The target is a DUF4351 domain-containing protein from Cyanophyceae.

Target sequence: MRESVIYQDILQKGIAQGLAQGLAQGLAQGFAQGEKQGEVAVILRQLHRFCGPINLEIESRIQSLSKPQLEELSKALLDFTKLADLQQWLDSH

Starting antibody Fv, numbered sequentially along each chain: VH: EVQLVQSGAEVKKPGASVKVSCKASGYTLTSFVAHWVRQAPGQGLEWIGGINLFYDETFYRRKFQGRVTMTADTSTSTVYMELSSLRSEDTAVYYCARPDVTYDTYQMYWGQGTLVTVSS VL: DVQVTQSPSSLSASVGDRVTITCRSSQSLYRLYFGNLLSWYLHKPGKAPQLLIYEASTRASGVPDRFSGSGSGTDFTLTISSLQPEDFATYYCQQDHDYPITFGQGTKVEIK

Predicted complex (target, then binder):
């Protein structure tokens, strides 16, 4: 937790701000239309922009989530810093 | 404003190694990804590989597999590329690049480039 | 691996001309929830590359309206509606659908 904590905090804050803004805007559109597929697309596009190419297994798992689970994921994503965080969340939901 | 500052030009002999650094300065980096791209004289852009800090993995173009190692030092906001067993055809300008994803924009920031010359 | 191939390799044009450059992918770059994962770059000697278009058709910040991208699946086009003196450069398409990331071989746009 030494010299890397400051860099990780700066990186995480920038990513969290971008994700929060993009997710809030996209989810509002999804709710207005009532479409689960719109929520999946918003989450996956933001993940691709921040994290690079998303493998098919992660895509499939996110696609299979229910609307309430997608809404919970959109909140939890703000705290993720690595793939293990996403995998642990998916494994427990 | 994010700037990517690369280490200076290098002259190497065949068989040597080179390690190029790329330090982010300015504000927060907003992506987990860093890329290394080169351009040899008279050639196009060639992706060498990249670091993905979200997957905690490195990805290399097949032709560089076994000769390239990419690392990150998050405490200094610096990524590195080391290329070994240098050949004359490795003479090129080497660029680092990192996405910057903000509220309503997507950009790609690039370092200024590092000339590596491999000559006997 | 996903290959992308550009056409033409070079072209000559005058200021004010409409220029089109095509990029063909060896497999579809479309993914249902992501759209088309193809970018366009401009590169001038002695300068770093500059992102023009991402996700096939979205202009990057600060890129003039004369640049537009179109296409889907395997076939993509960059259009410069009215060529300006600063647009003489080499243009590259790039896919980020999958690792490894790949660039097209480039299209050099030269003054006629």
């Amino acid at each position: 937790m030494r010299e890397s904590v400051i860099y990780q905090d700066i990186l995480q804050k920038g990513i969290a701000q971008g994700l929060a803004q993009g997710l809030a805007q996209g989810l509002a559109q999804g709710f207005a239309q009532g479409e689960k597929q719109g929520e999946v697309a918003v989450i996956l596009r933001q993940l691709h922009r921040f994290c690079g190419p998303i493998n098919l297994e992660i895509e499939s798992r996110i696609q299979s989530l229910s609307k309430p689970q997608l809404e919970e994921l959109s909140k939890a994503l703000l705290d993720f810093t690595k793939l293990a965080d996403l995998q642990q969340w998916l494994d427990s939901h | 404003e994010v700037q990517l500052v690369q280490s200076g030009a290098e002259v190497k002999k065949p068989g040597a190694s080179v390690k190029v650094s790329c330090k982010a300065s300015g504000y927060t980096l907003t992506s987990f990804v860093a890329h290394w791209v080169r351009q040899a004289p008279g050639q196009g852009l060639e992706w060498i590989g990249g670091i993905n800090l979200f997957y905690d993995e490195t990805f290399y173009r097949r032709k560089f597999q076994g000769r390239v190692t990419m690392t990150a030092d998050t405490s200094t906001s610096t990524v590195y590329m080391e290329l070994s067993s240098l050949r004359s055809e490795d003479t090129a300008v080497y660029y680092c690049a990192r996405p910057d994803v903000t509220y309503d924009t997507y950009q790609m920031y690039w370092g200024q480039g590092t000339l590596v010359t491999v000559s006997s | 691996d996903v290959q992308v191939t550009q056409s033409p390799s070079s072209l000559s044009a005058s200021v004010g001309d409409r220029v089109t450059i095509t990029c063909r992918s060896s497999q579809s770059l479309y993914r249902l929830y992501f759209g088309n994962l193809l970018s366009w770059y401009l590169h001038k000697p002695g300068k770093a590359p500059q992102l023009l278009i991402y996700e096939a058709s979205t202009r990057a910040s600060g890129v003039p309206d004369r640049f537009s991208g179109s296409g889907s699946g395997t076939d993509f086009t960059l259009t410069i509606s009215s060529l300006q003196p600063e647009d003489f450069a080499t243009y590259y398409c790039q896919q980020d659908h999958d690792y490894p990331i790949t660039f097209g071989q480039g299209t050099k746009v030269e003054i006629k």

All structures and outcomes here come from computer prediction, with no binding measured.

Round 1 changes Y to F at heavy-chain position 55 and is predicted to destabilize the complex severely. The tyrosine rests against target L83 and hydrogen bonds to the backbone of target P53. Phenylalanine lacks the hydroxyl, but the variant has no reliable pose, so it is unclear whether that bond explains the drop. The starting design remains the template, the best design so far.

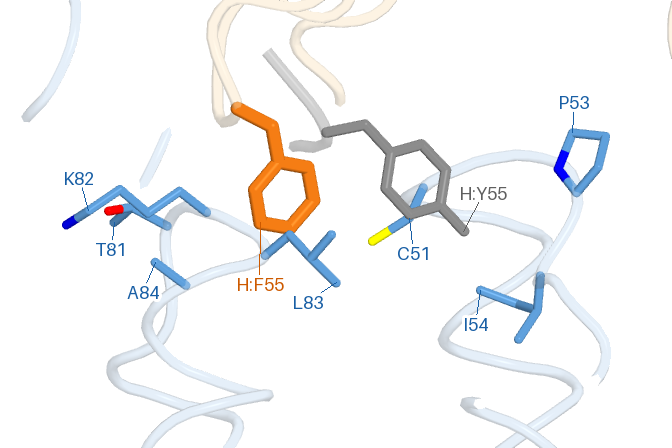
Y to F at heavy-chain position 55, laid onto the template's pose, with the old side chain gray, the new one orange, and target residues including P53 and L83 blue. These views use one predicted model apiece and draw its polar contacts as dashes; a bond that most other predictions lack is treated as absent in the text.

In round 2, R to H at light-chain position 31 is expected to reduce affinity sharply. Arginine forms a salt bridge with target E59 and a hydrogen bond to the backbone of target I54. Histidine is shorter and mostly neutral, so it probably cannot do both jobs, although the modelled complex is too uncertain to show this.

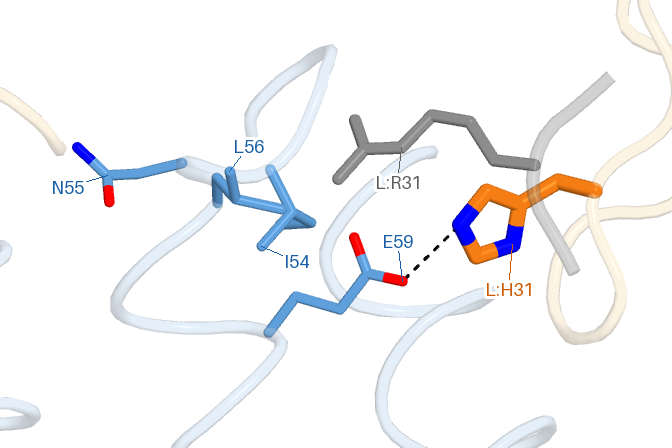
R to H at light-chain position 31, near target I54 and E59.

Round 3 pairs L to Q at light-chain position 32 with H to Y at light-chain position 97, and the result is computed to be favorable. The leucine has no consistent contact, while glutamine grazes target Q37 and E59. Either ring at position 97 only brushes target P53. Next door, light-chain D96 gains packing against target H48. These small shifts don't clearly explain the gain or single out either mutation. Both enter the template.

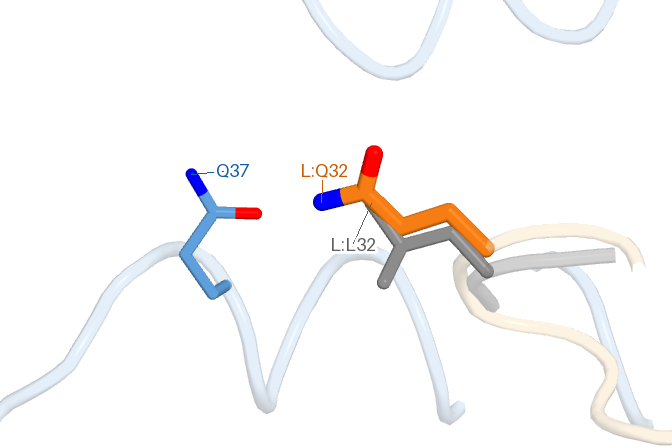
L to Q at light-chain position 32, beside target Q37.

I to Y at light-chain position 101, in round 4, is predicted to stabilize the complex. Isoleucine hardly reaches target P53, whereas tyrosine packs against this loop residue, as light-chain Y99 does. Aromatic faces sit well on proline rings, and the added reach likely accounts for the improvement. The mutation is carried forward.

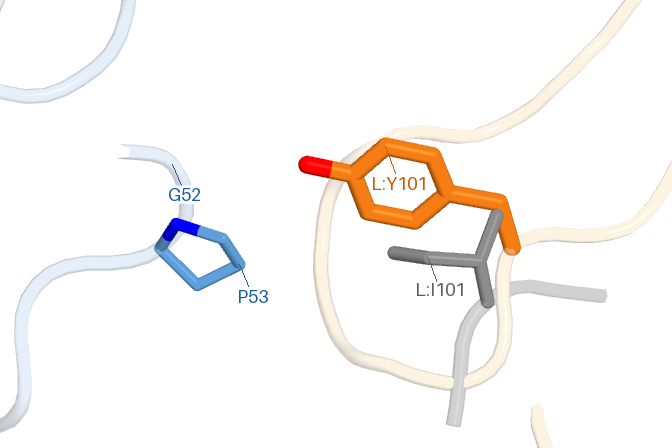
I to Y at light-chain position 101, with target G52 and P53.

Round 5 makes two light-chain mutations, F to Y at position 34 and E to R at position 55, which together are computed to be highly unfavorable. In the template, the phenylalanine lies against target L44, H48, I54 and E59, and the glutamate forms a salt bridge with target R49. No dependable pose emerges for the variant. Repulsion between the two arginines is a plausible cause, but the added hydroxyl could also contribute.

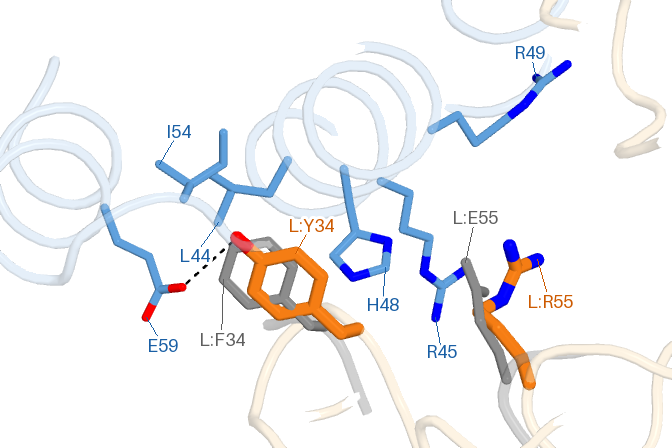
F to Y at light-chain position 34 and E to R at light-chain position 55, around target L44, H48 and R49.

Round 6 combines R to Q at light-chain position 31 with D to E at light-chain position 96. This is expected to reduce affinity greatly. Glutamine has no charge to pair with target E59, and the longer glutamate may disturb the aspartate's packing and backbone hydrogen bond with target H48. The variant cannot be placed with confidence, so both explanations are inferences.

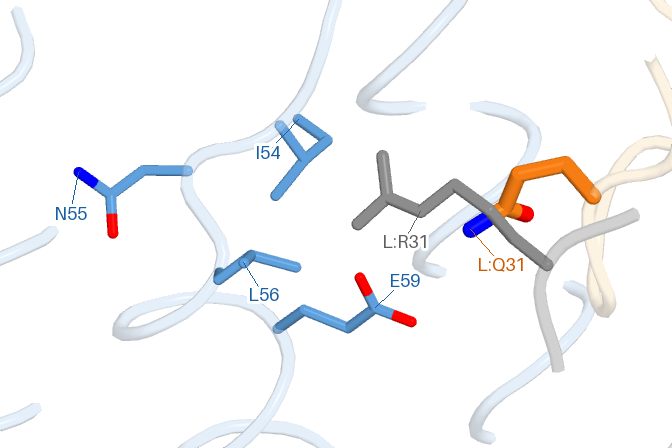
R to Q at light-chain position 31, next to target I54 and E59.

For round 7, Y to E at heavy-chain position 55 comes with F to V at light-chain position 34, and predicted stability is about unchanged. Glutamate still touches target L83 but loses the hydrogen bond to target P53, so that bond is evidently not always required. Valine keeps target L44 and H48 while giving up I54 and E59. Possibly in compensation, target K82 gains a backbone hydrogen bond from heavy-chain L53 and a salt bridge with heavy-chain D56. The template stays as it is.

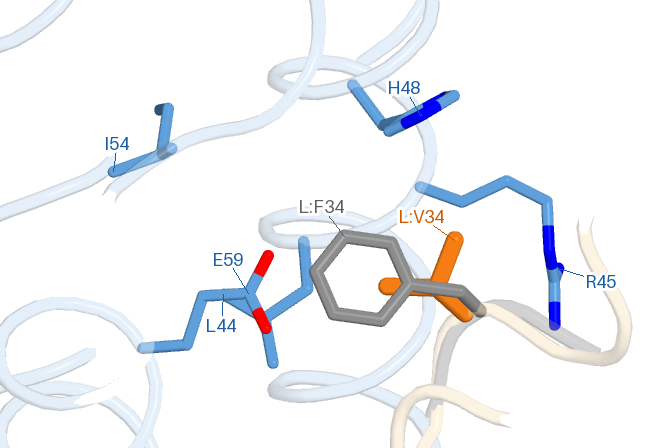
F to V at light-chain position 34, with target L44, H48, I54 and E59.

Round 8 tries V to Y at heavy-chain position 101 and Y to D at heavy-chain position 106, a pair predicted to destabilize the complex. The new tyrosine keeps valine's packing on target R49 and F50 and adds a hydrogen bond to the R49 backbone. The aspartate replaces aromatic packing on that same arginine with a salt bridge. Polar groups must shed water to make such bonds, which may cost more here than they return, but the contacts alone don't explain the loss.

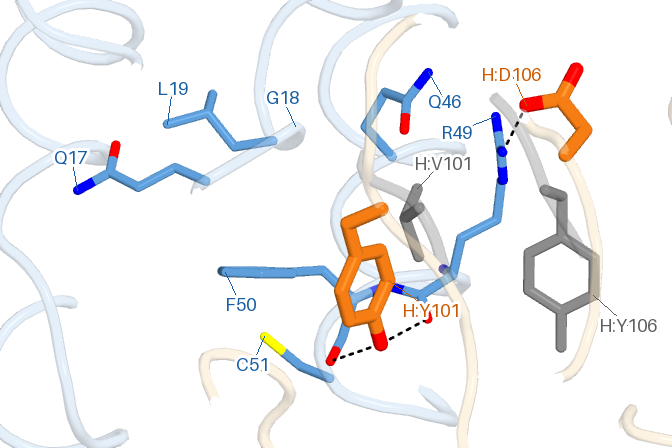
V to Y at heavy-chain position 101 and Y to D at heavy-chain position 106, near target R49 and F50.

In round 9, V to Q at heavy-chain position 33 plus Y to E at heavy-chain position 55 is computed to be unfavorable. Valine touches target C51; glutamine does too, and also reaches target F50 and hydrogen bonds to the backbone of target R49. Glutamate again keeps target L83 and loses the bond to target P53. Since that mutation is tolerated in round 7, suspicion falls on putting polar glutamine against a nonpolar patch, though the differing partners prevent a clean comparison.

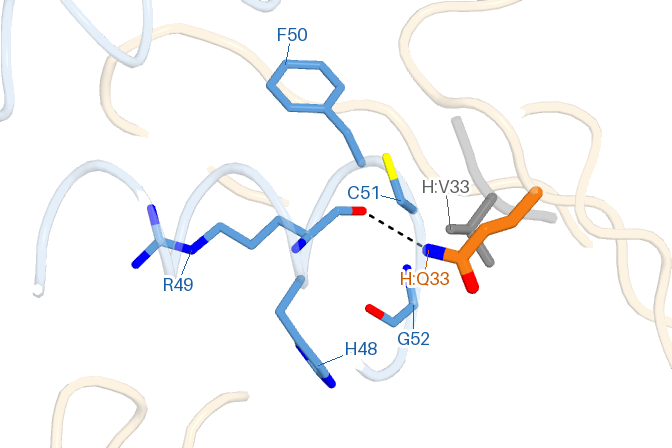
V to Q at heavy-chain position 33, beside target R49, F50 and C51.

Round 10 brings V to I at heavy-chain position 33 and F to W at heavy-chain position 54. Together they are expected to enhance affinity. Isoleucine preserves the contact with target C51. Tryptophan retains phenylalanine's packing on target C51, T81, K82, L83 and L86, along with the backbone-to-backbone hydrogen bond to L83, and extends to target F80. Larger hydrophobic side chains seem to fill this patch more completely, although neither is tested alone. Both become part of the template.

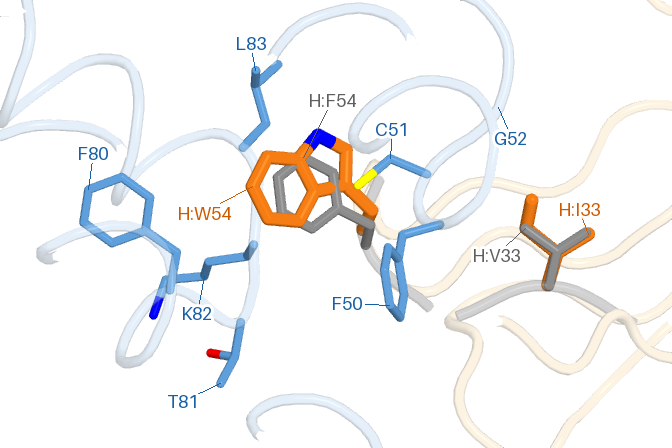
F to W at heavy-chain position 54 and V to I at heavy-chain position 33, with target C51, F80 and L83.

Round 11, F to D at light-chain position 34 with G to T at light-chain position 35, is computed to be roughly neutral. The phenylalanine's packing disappears, and the aspartate instead hydrogen bonds through its backbone to target R45. Threonine also bonds to that arginine, which glycine only skims. Light-chain Y33 loses target V40 and Q63, while the heavy chain picks up contacts with target Y7, I10 and L11. Gains and losses appear to cancel, and neither mutation is kept.

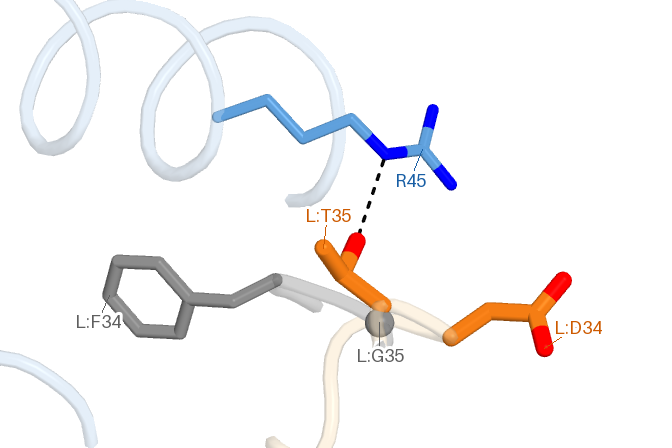
F to D at light-chain position 34 and G to T at light-chain position 35, by target R45, with the old binder laid onto the new pose.

Y to R at heavy-chain position 106 and F to R at light-chain position 34 make up round 12, which is predicted to destabilize the complex strongly. The template's tyrosine lies against target R49, and its phenylalanine covers the patch around target L44 and H48. The variant yields no trustworthy pose. It may suffer from losing both rings while bringing positive charge toward a target helix that already carries R45 and R49.

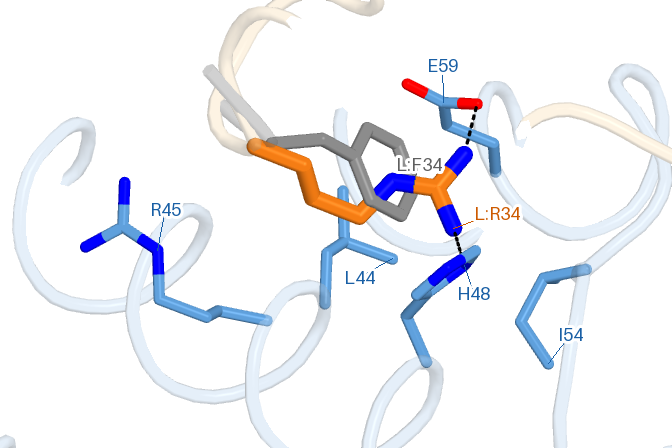
F to R at light-chain position 34, near target L44, R45 and H48.

Round 13 joins L to W at heavy-chain position 29 with E to Y at light-chain position 55 and is expected to reduce affinity by a wide margin. Position 29 stays peripheral, with leucine brushing target L11 and I15 and tryptophan brushing G14 and I15. The tyrosine packs against target R45 and H48 and hydrogen bonds to the latter, but the salt bridge to target R49 is gone, and light-chain D96 loses its hold on target H48. Taken with round 5, this suggests the glutamate matters, though neither round isolates it.

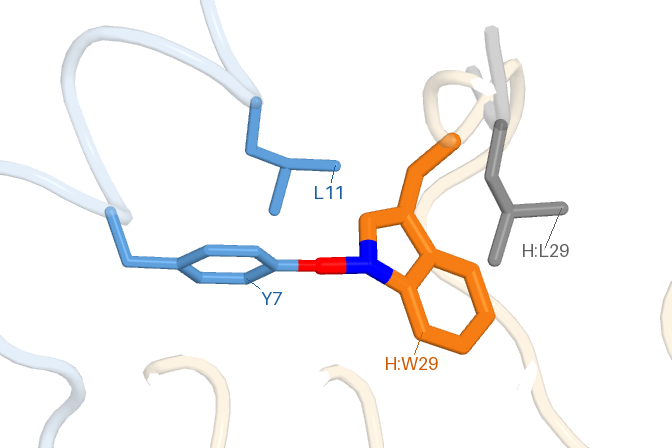
L to W at heavy-chain position 29, with target Y7 and L11.

In round 14, T to A at heavy-chain position 30 accompanies R to S at light-chain position 31. The computed effect is very unfavorable. Threonine's packing on target I15 gives way to glancing contacts. Serine scarcely reaches target E59, losing both the salt bridge and the hydrogen bond to target I54, and light-chain D96 no longer packs against target H48. Histidine, glutamine and serine variants all fare badly, which makes the missing arginine the likelier cause.

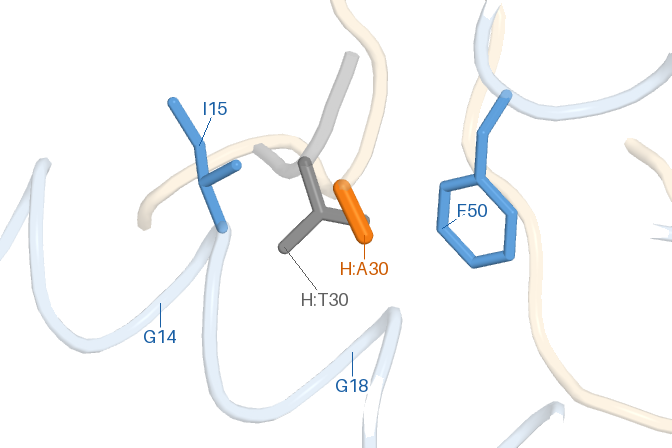
T to A at heavy-chain position 30, near target G14, I15, G18 and F50.

Round 15 changes only F to A at heavy-chain position 32 and is predicted to destabilize the complex greatly. The ring spans target I15, F50, C51 and T81, while its backbone hydrogen bonds to that of F50. Alanine keeps only faint contact with target L11 and F50. Heavy-chain W54 also loses target L86, and heavy-chain Y103 loses target Q25, suggesting that the phenylalanine helps seat the neighboring loops.

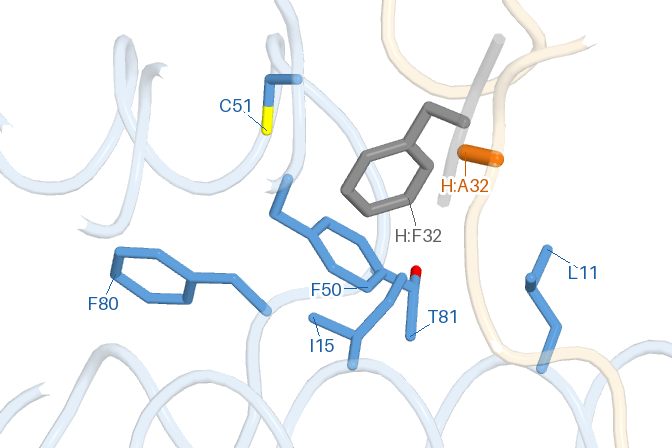
F to A at heavy-chain position 32, among target I15, F50, C51 and T81.

With Y to L at heavy-chain position 103 and L to R at light-chain position 37, round 16 is expected to reduce affinity. The tyrosine lies along a target helix at Q21, G22 and Q25, where glycine presumably leaves room for a flat ring. Leucine there merely grazes target Q21. The arginine maintains the packing on target H48 and adds a hydrogen bond to it, so the lost helix contact is the more visible cost, though both mutations may contribute.

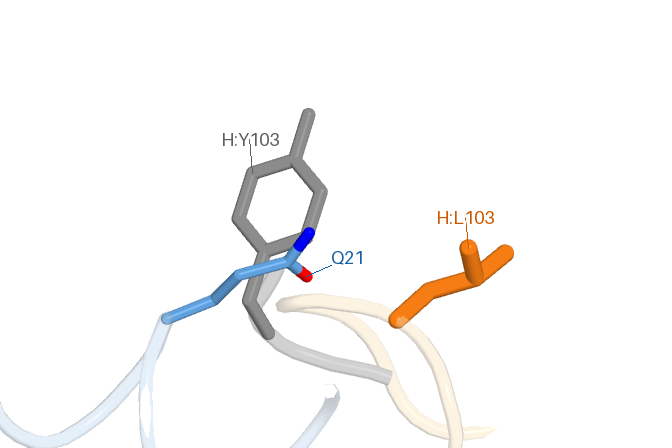
Y to L at heavy-chain position 103, beside target Q21, with the old binder laid onto the new pose.

S to R at heavy-chain position 31, in round 17, is computed to be unfavorable. Serine lightly touches target I15, R49 and F50, whereas arginine reaches target T81 and hydrogen bonds to the backbone of target F80. Meanwhile heavy-chain F32, I33 and Y103 lose their packing on target T81, C51 and Q25, respectively. The long side chain seems to gain its contacts at its neighbors' expense.

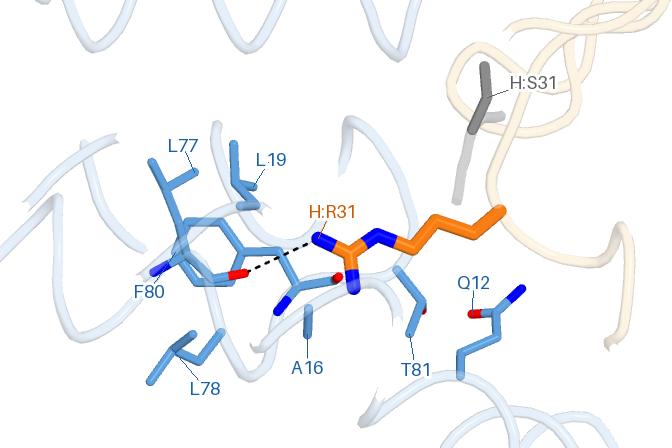
S to R at heavy-chain position 31, near target F80 and T81, with the old binder laid onto the new pose.

Round 18 introduces G to R at light-chain position 35, which is predicted to destabilize the complex. Where glycine only skims target R45, arginine packs against target L44 and R45 and forms a salt bridge with target E59. However, light-chain F34 loses target L44 and H48. The arginine probably crowds that ring, and its charge may add little because target E59 already pairs with light-chain R31.

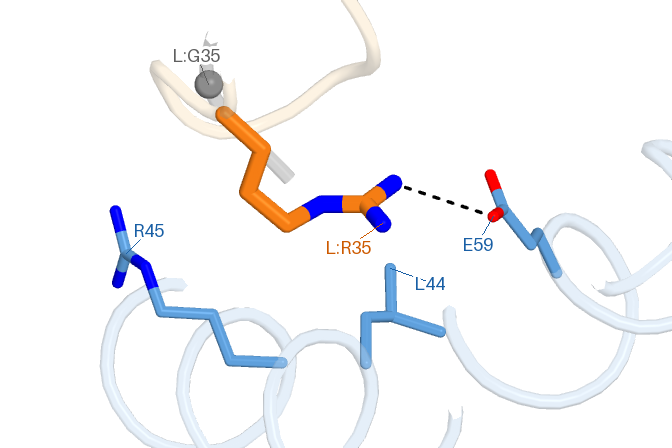
G to R at light-chain position 35, with target L44, R45 and E59.

The best design overall is the template from round 10: VH: EVQLVQSGAEVKKPGASVKVSCKASGYTLTSFIAHWVRQAPGQGLEWIGGINLWYDETFYRRKFQGRVTMTADTSTSTVYMELSSLRSEDTAVYYCARPDVTYDTYQMYWGQGTLVTVSS VL: DVQVTQSPSSLSASVGDRVTITCRSSQSLYRQYFGNLLSWYLHKPGKAPQLLIYEASTRASGVPDRFSGSGSGTDFTLTISSLQPEDFATYYCQQDYDYPYTFGQGTKVEIK

Its heavy-chain mutations are V to I at position 33 and F to W at position 54. Its light-chain mutations are L to Q at position 32, H to Y at position 97 and I to Y at position 101. Together they are expected to enhance affinity greatly over the start.

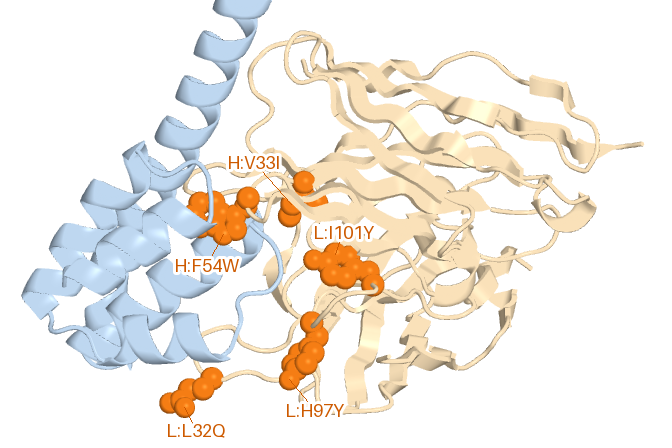
The whole final complex, with the target pale blue, the binder pale orange, and side chains that differ from the start as orange spheres.

Against this target, the predictions favor aromatic and hydrophobic packing around target F50, C51 and the stretch from F80 to L86, supplied by heavy-chain F32, I33 and W54. They also favor tyrosines at light-chain position 101, against target P53, and at heavy-chain position 103, along the helix at target G22. The charges to keep are light-chain R31, facing target E59 and I54, and probably light-chain E55, facing target R49.

Heavy-chain position 55 is safest as tyrosine, since phenylalanine does very poorly and glutamate is tolerated in just one of its two pairings. Light-chain position 34 is more flexible, accepting valine or aspartate in the combinations tried, though without gain. The predictions argue against shrinking heavy-chain F32, adding arginines near target R45, H48 and R49, and disturbing established packing for the sake of an extra hydrogen bond or salt bridge.